The target is a PadR family transcriptional regulator from Actinoplanes rishiriensis.

Target sequence: MQRVDTTQLLKGVLDLAVLAVLRDEDGYGYDILRRLRAAGLDDVGDASVYGTLRRLFNAGFLNTYVVPSDEGPHRKYYALNAAGRAELQRSGKIWQGFASIMEDLLRDRGAA

Starting binder sequence: VDFFDYYFDYYYPRVVRRPIDRDFYRAFRRAFREFFEEYLALLAADGDYYGYGYFDYLDFYFMLSDMYDRYRRRYLRRRRQ

Here is the predicted structure of the unmutated complex.
Amino acid sequence: MQRVDTTQLLKGVLDLAVLAVLRDEDGYGYDILRRLRAAGLDDVGDASVYGTLRRLFNAGFLNTYVVPSDEGPHRKYYALNAAGRAELQRSGKIWQGFASIMEDLLRDRGAA
Amino acid sequence: VDFFDYYFDYYYPRVVRRPIDRDFYRAFRRAFREFFEEYLALLAADGDYYGYGYFDYLDFYFMLSDMYDRYRRRYLRRRRQ
Repeated sequence: MQRVDTTQLLKGVLDLAVLAVLRDEDGYGYDILRRLRAAGLDDVGDASVYGTLRRLFNAGFLNTYVVPSDEGPHRKYYALNAAGRAELQRSGKIWQGFASIMEDLLRDRGAA
Repeated sequence: VDFFDYYFDYYYPRVVRRPIDRDFYRAFRRAFREFFEEYLALLAADGDYYGYGYFDYLDFYFMLSDMYDRYRRRYLRRRRQ
């Protein structure tokens, strides 16, 4: 039962993950959560996703639009804008470099 | 008055076209309250103090709408079993 603790420890990583999901396709909150979990981030909760979306929107990285529905409630979709795509590229490169360092540190002495 | 109670009572009938039953209502209201309180705590931790003084009512509606769709489908599926 450490959803809150895991979310707080992964806050910066979750920003990058949400940007990456939205690069592939616009989405609404629960849709984004599903895609994060399908990618393997099973411990991410609803509040963390909506909080991240608000943070990224306030930072100027996202546009929003409403899709009306005759059959159900309206949906608010999030999309990357140009600044969001640039931030994904910048933060993605930093993460990839960091991940490479960690892979090297965690590898045993020799490749078999 | 509690902000949650006021906005839930206002928006729930606007999201829900057909009530399911009292057990669903109570379970969903509790689950959404827990989510909303956690969401506000995360905003406050980010220095975003809109949660008590400047909350956007339309964000409440959209979050309620998203979670209702998920909880409704899950509940109805279990009830058929």

All structures and outcomes here are computed predictions, not experimental measurements.

## Position 43

L43, in the binder's second helix, rests against the target's R54. What does L43→E do?

The mutant comes out behind in the prediction, so the starting design remains the reference, the best design so far. E43 forms a salt bridge with R54, but the binder's D48 loses its own. The new acid probably just displaces an existing partner while giving up leucine's nonpolar contact.

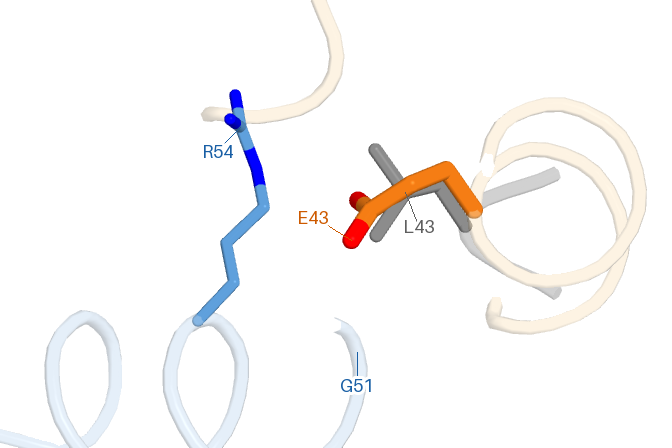
The L43→E swap beside target G51 and R54, with the old side chain gray, the new one orange and target residues blue. Dashes in these pictures mark polar contacts in a single prediction; the text counts only contacts that most of the models share.

## Position 50

The binder's loop residue Y50 also lies against target R54. How does Y50→F, which removes a hydroxyl, fare?

Predicted binding is improved, and this mutant becomes the reference. F50 only grazes R54, whose salt bridge shifts from binder D59 to D56. The smaller side chain may let the arginine settle more favorably among the binder's acids.

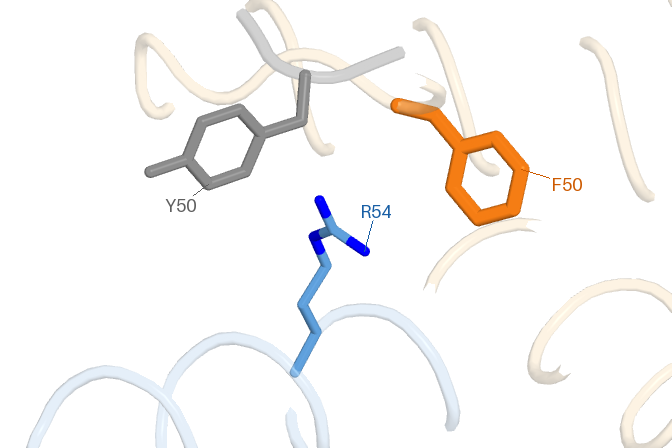
Y50→F next to target R54.

## Positions 50, 62 and 63

Binder F50 grazes target R54. In the third helix, F62 lies across target V66, H74, R75 and K76, and M63 meets target Y50. What follows from F50→D, F62→D and M63→F together?

The mutant falls far behind in the prediction. It has no reliable modelled placement, so its contacts cannot be read. Losing the broad aromatic surface of F62 is a plausible cause, but no swap is tested alone.

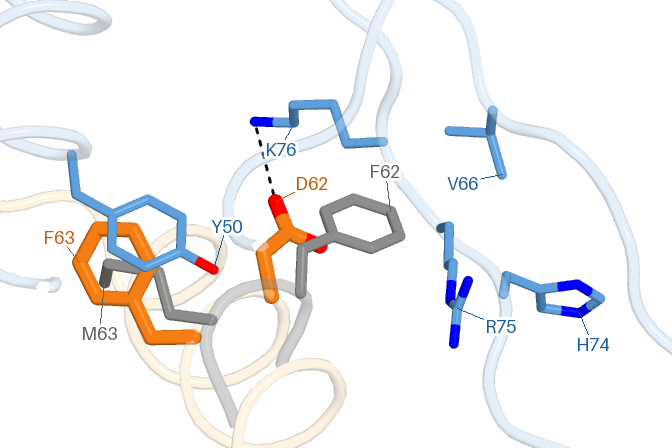
F62→D and M63→F with target Y50, V66 and H74 to K76.

## Position 42

L42, in the binder's second helix, touches target A47 and S48. Does the isomeric swap L42→I matter?

It improves predicted binding and is carried forward. I42 keeps the A47 contact, and binder D48 gains a hydrogen bond to target N58, although binder D46 and S65 lose polar links to target K11 and H74. A side chain that branches near the backbone may suit these small target residues better.

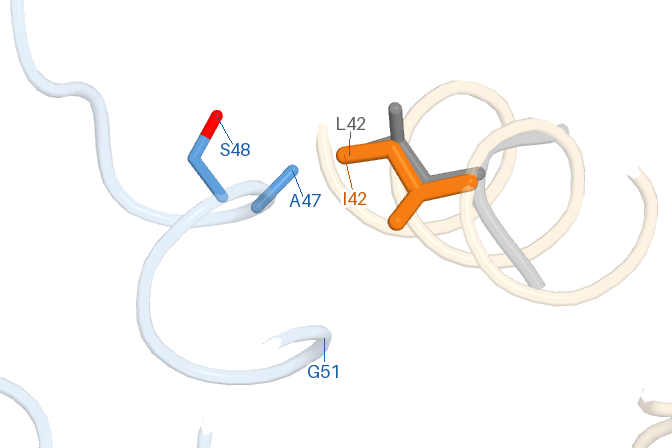
L42→I facing target A47, S48 and G51.

## Positions 27, 57 and 70

Binder A27 and Y57 make no lasting contact with the target, while R70, in the third helix, touches target Y30 and pairs with target D46. What happens with A27→Y, Y57→R and R70→Y?

This mutant comes out ahead in the prediction, and all three swaps enter the reference. Y27 and R57 still make no lasting contact. Y70 gives up the salt bridge but stays against Y30, where binder M67 joins it. Better nonpolar cover for that ring could explain the gain, though no single swap can be credited.

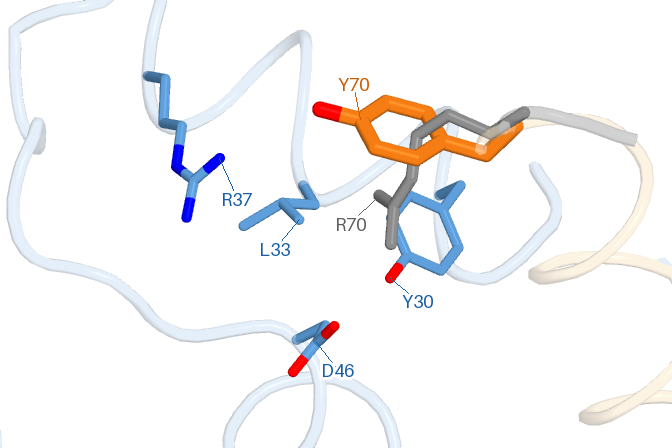
R70→Y among target Y30, L33, R37 and D46.

## A shorter side chain at 42

In the current reference, binder I42 reaches target A47, S48 and G51. What is the effect of I42→V?

Predicted binding is essentially unchanged, and I42 stays. V42 touches only G51, while binder E38 leaves A47 and sits near the like-charged target D46. Valine shares isoleucine's early branch, which may matter more than reach.

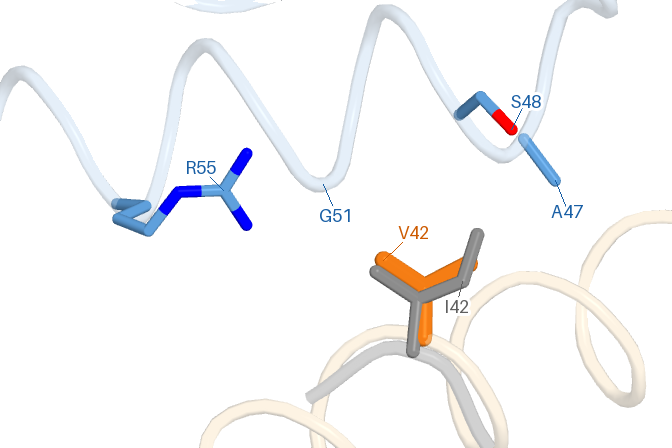
I42→V with target A47, S48, G51 and R55.

## Positions 38, 61 and 66

Binder E38 touches target A47, and Y61 brushes target P73 and H74. D66, in the third helix, lies against target Y28 and Y50, hydrogen-bonds to the latter and forms a salt bridge with target R75. How do E38→W, Y61→L and D66→V fare together?

Predicted binding is sharply reduced, and the model finds no convincing arrangement for the complex. Valine cannot make the polar bonds of D66, which makes that swap a suspect, but the others may contribute.

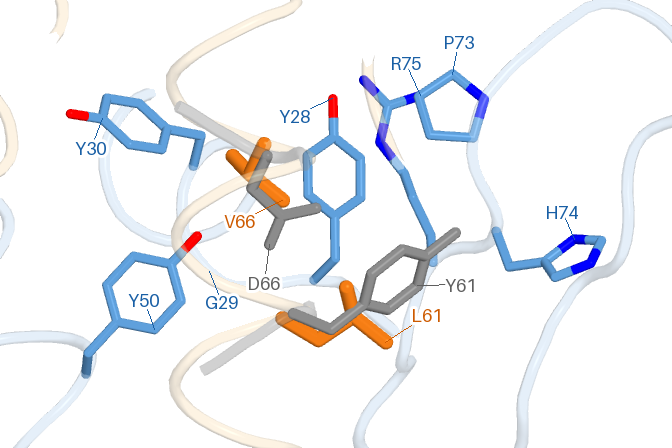
D66→V and Y61→L, laid onto the earlier design's pose, near target Y28, Y30, Y50 and P73 to R75.

## Position 46

The binder's D46, late in its second helix, forms a salt bridge with target R55. What does D46→W bring?

The prediction puts it far behind. W46 spreads over target T7, K11, G51 and R55, with a backbone hydrogen bond to K11, but the salt bridge is gone. Binder D48 loses its hydrogen bond to N58, and binder Y49 its backbone hydrogen bond to R54. The bulky ring probably unsettles this neighboring loop.

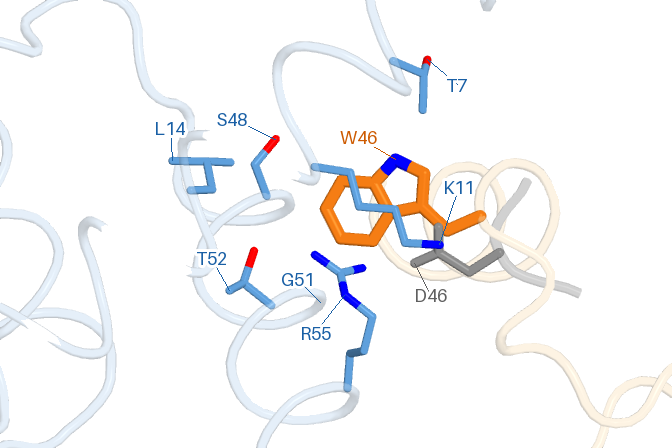
D46→W, with the old binder laid onto the new pose, near target T7, K11, G51 and R55.

## Position 56

D56, in the binder's third helix, pairs with target R54. How does D56→L compare?

Predicted binding drops steeply. L56 finds no stable partner on the target, and the backbone bond from binder Y49 to R54 disappears too. The acid likely holds the arginine where the loop can engage it.

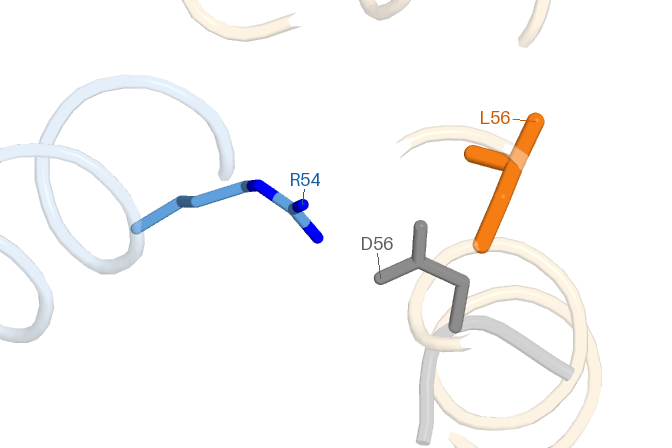
D56→L beside target R54.

## Leucine at 42

Binder I42 covers target A47, S48 and G51. With the reference now changed at other positions, what does I42→L do?

The mutant comes out behind in the prediction. L42 retains A47 and S48 but misses G51. Together with the earlier swaps here, this suggests a preference for the early branching of isoleucine and valine.

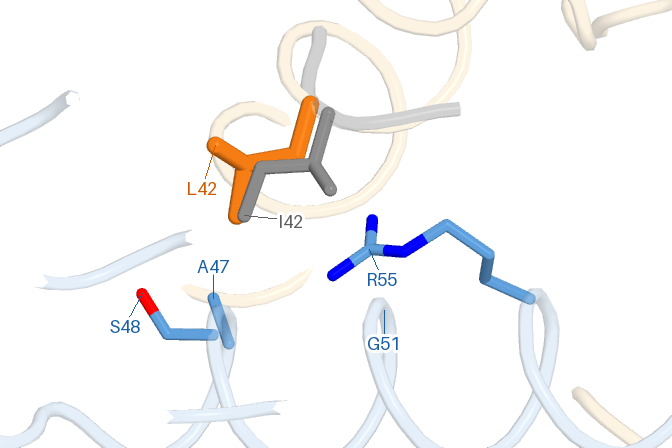
I42→L with target A47, S48, G51 and R55.

## Position 65

S65, in the binder's third helix, sits against the target's loop residue P73. Does S65→N make a difference?

Predicted binding is reduced. N65 still touches P73, so the local contacts do not explain the result. Farther away, target R54 loses its bonds to binder Y49 and D56 and engages F50 and D59 instead, perhaps because the larger side chain nudges the helix.

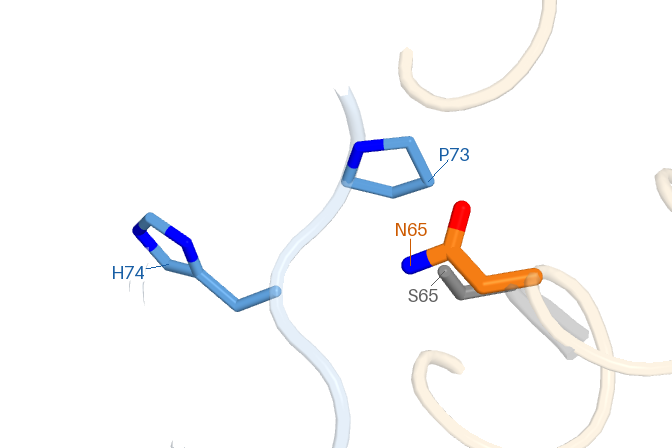
S65→N near target P73 and H74.

## Positions 42, 63 and 67

Binder I42 meets target A47, S48 and G51, while M63 and M67 rest on target Y50 and Y30, respectively. What comes of I42→V, M63→I and M67→R?

This combination lands far behind in the prediction. V42 keeps A47 and S48, I63 still touches Y50, and R67 leaves Y30 for target Y50 and a salt bridge with target D46. The binder loop loses its hydrogen bonds to R54 and N58. Since valine alone changed little, suspicion falls on replacing one or both flexible methionines.

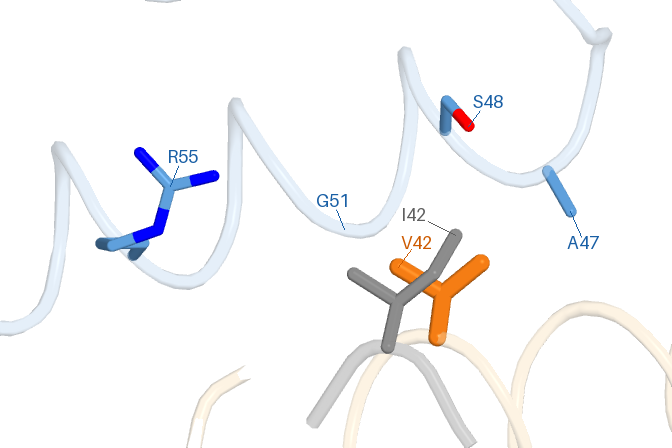
I42→V, one of this mutant's swaps, with target A47, S48, G51 and R55.

## Position 66

Binder D66 touches target Y28, hydrogen-bonds to target Y50 and pairs with target R75. How does D66→I fare alone?

Predicted binding is greatly reduced. I66 contacts Y28, Y30 and R75 but makes neither polar bond, and binder F62 loses touch with R75. Despite its aromatic surroundings, this site appears to need a carboxylate for the tyrosine hydroxyl and the arginine.

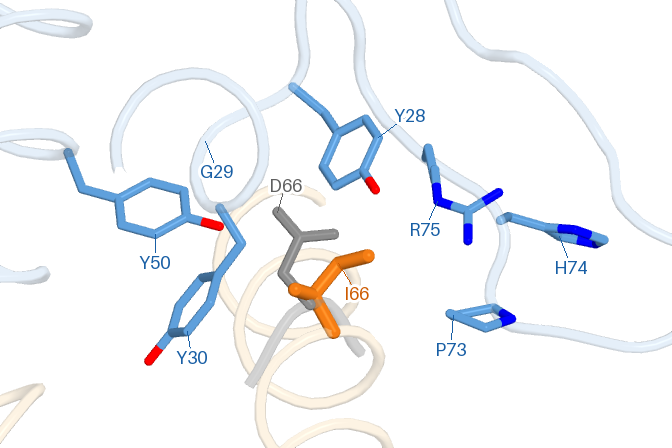
D66→I among target Y28, Y30, Y50 and R75.

## Position 49

The binder's loop residue Y49 hydrogen-bonds to target R54 through its backbone. What changes with Y49→D?

The mutant is about level in the prediction, and the reference keeps Y49. D49 makes the same bond, and binder V15 picks up a contact with target P73. The side chain probably matters little because the backbone does the work.

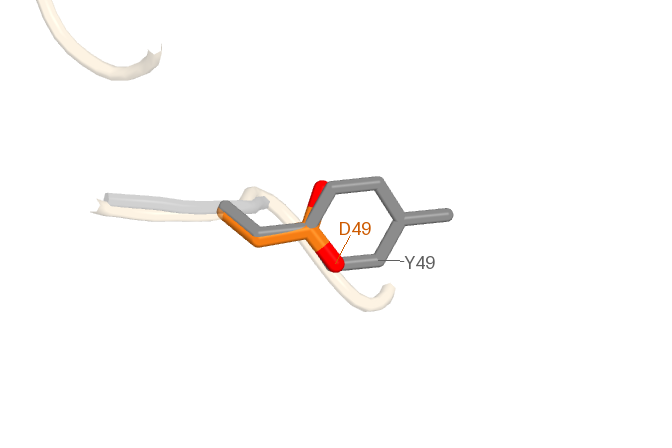
Y49→D, with no target residue close enough to be drawn.

## Position 48

In the same loop, binder D48 forms a salt bridge with target R54 and a hydrogen bond with target N58. What does D48→L do?

It reduces predicted binding. L48 lies against R54, R55 and N58 without either polar bond, and the backbone bond of Y49 is lost. Binder D59 now pairs with R54, but that apparently cannot make up for the missing aspartate.

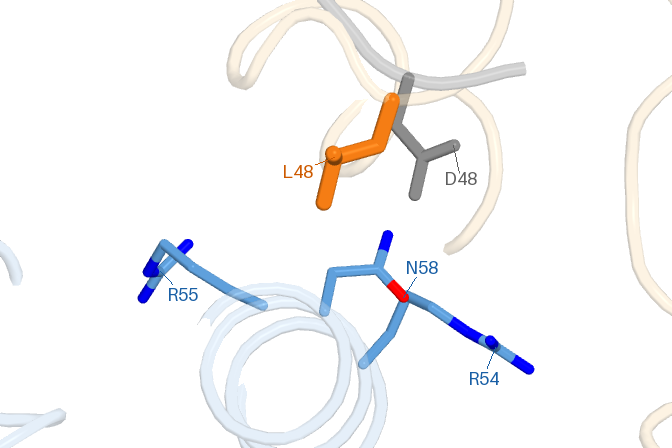
D48→L facing target R54, R55 and N58.

## Positions 35, 43 and 65

F35, in the binder's second helix, covers target D46, A47 and Y50. Binder L43 touches target R54, and S65 touches target P73. How do F35→R, L43→Q and S65→Y fare together?

The mutant comes out far behind in the prediction. R35 pairs with target D46 but abandons A47 and Y50, Q43 hydrogen-bonds to R54, and Y65 touches P73 and R75. The binder loop loses its hydrogen bonds to R54 and N58. Those losses seem to outweigh the new polar links, though the swaps cannot be judged separately.

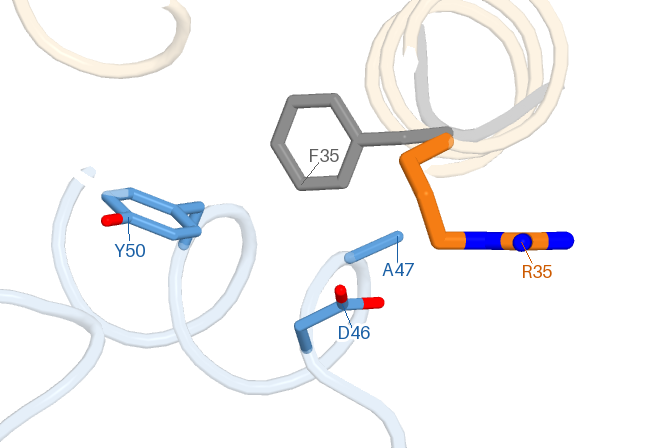
F35→R beside target D46, A47 and Y50.

## What the predictions favor

The best design overall carries A27→Y, L42→I, Y50→F, Y57→R and R70→Y. It comes out far ahead of the start in the prediction, with a confidently modelled interface.

Final binder sequence: VDFFDYYFDYYYPRVVRRPIDRDFYRYFRRAFREFFEEYLAILAADGDYFGYGYFDRLDFYFMLSDMYDYYRRRYLRRRRQ

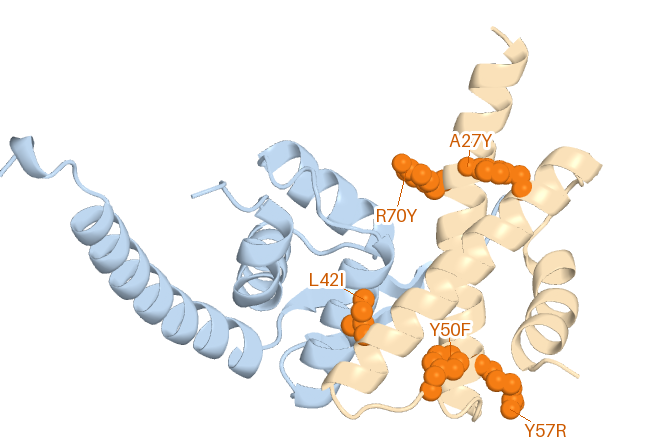
The final complex, with the target pale blue, the binder pale orange and side chains that differ from the start as orange spheres.

The predictions favor well-placed acids facing the target's arginines: binder D46 at R55, D48 and D56 at R54, and D66 at R75 and the hydroxyl of target Y50. Nonpolar replacements at each of these positions reduce predicted binding, most heavily at 46, 56 and 66.

Among the binder's other positions, the predictions prefer isoleucine or valine at 42, leucine over glutamate at 43, phenylalanine over tyrosine at 50, and serine over asparagine at 65. Binder F35, F62, M63, M67 and Y70 cover the target's tyrosines and its stretch from H74 to K76, though the evidence for them comes only from combined swaps. Position 49 contributes through its backbone and tolerates either tyrosine or aspartate.

The predictions weigh against trading existing nonpolar contacts for a new salt bridge without regard to its neighbors, and against swaps that loosen the binder loop's hold on target R54 and N58.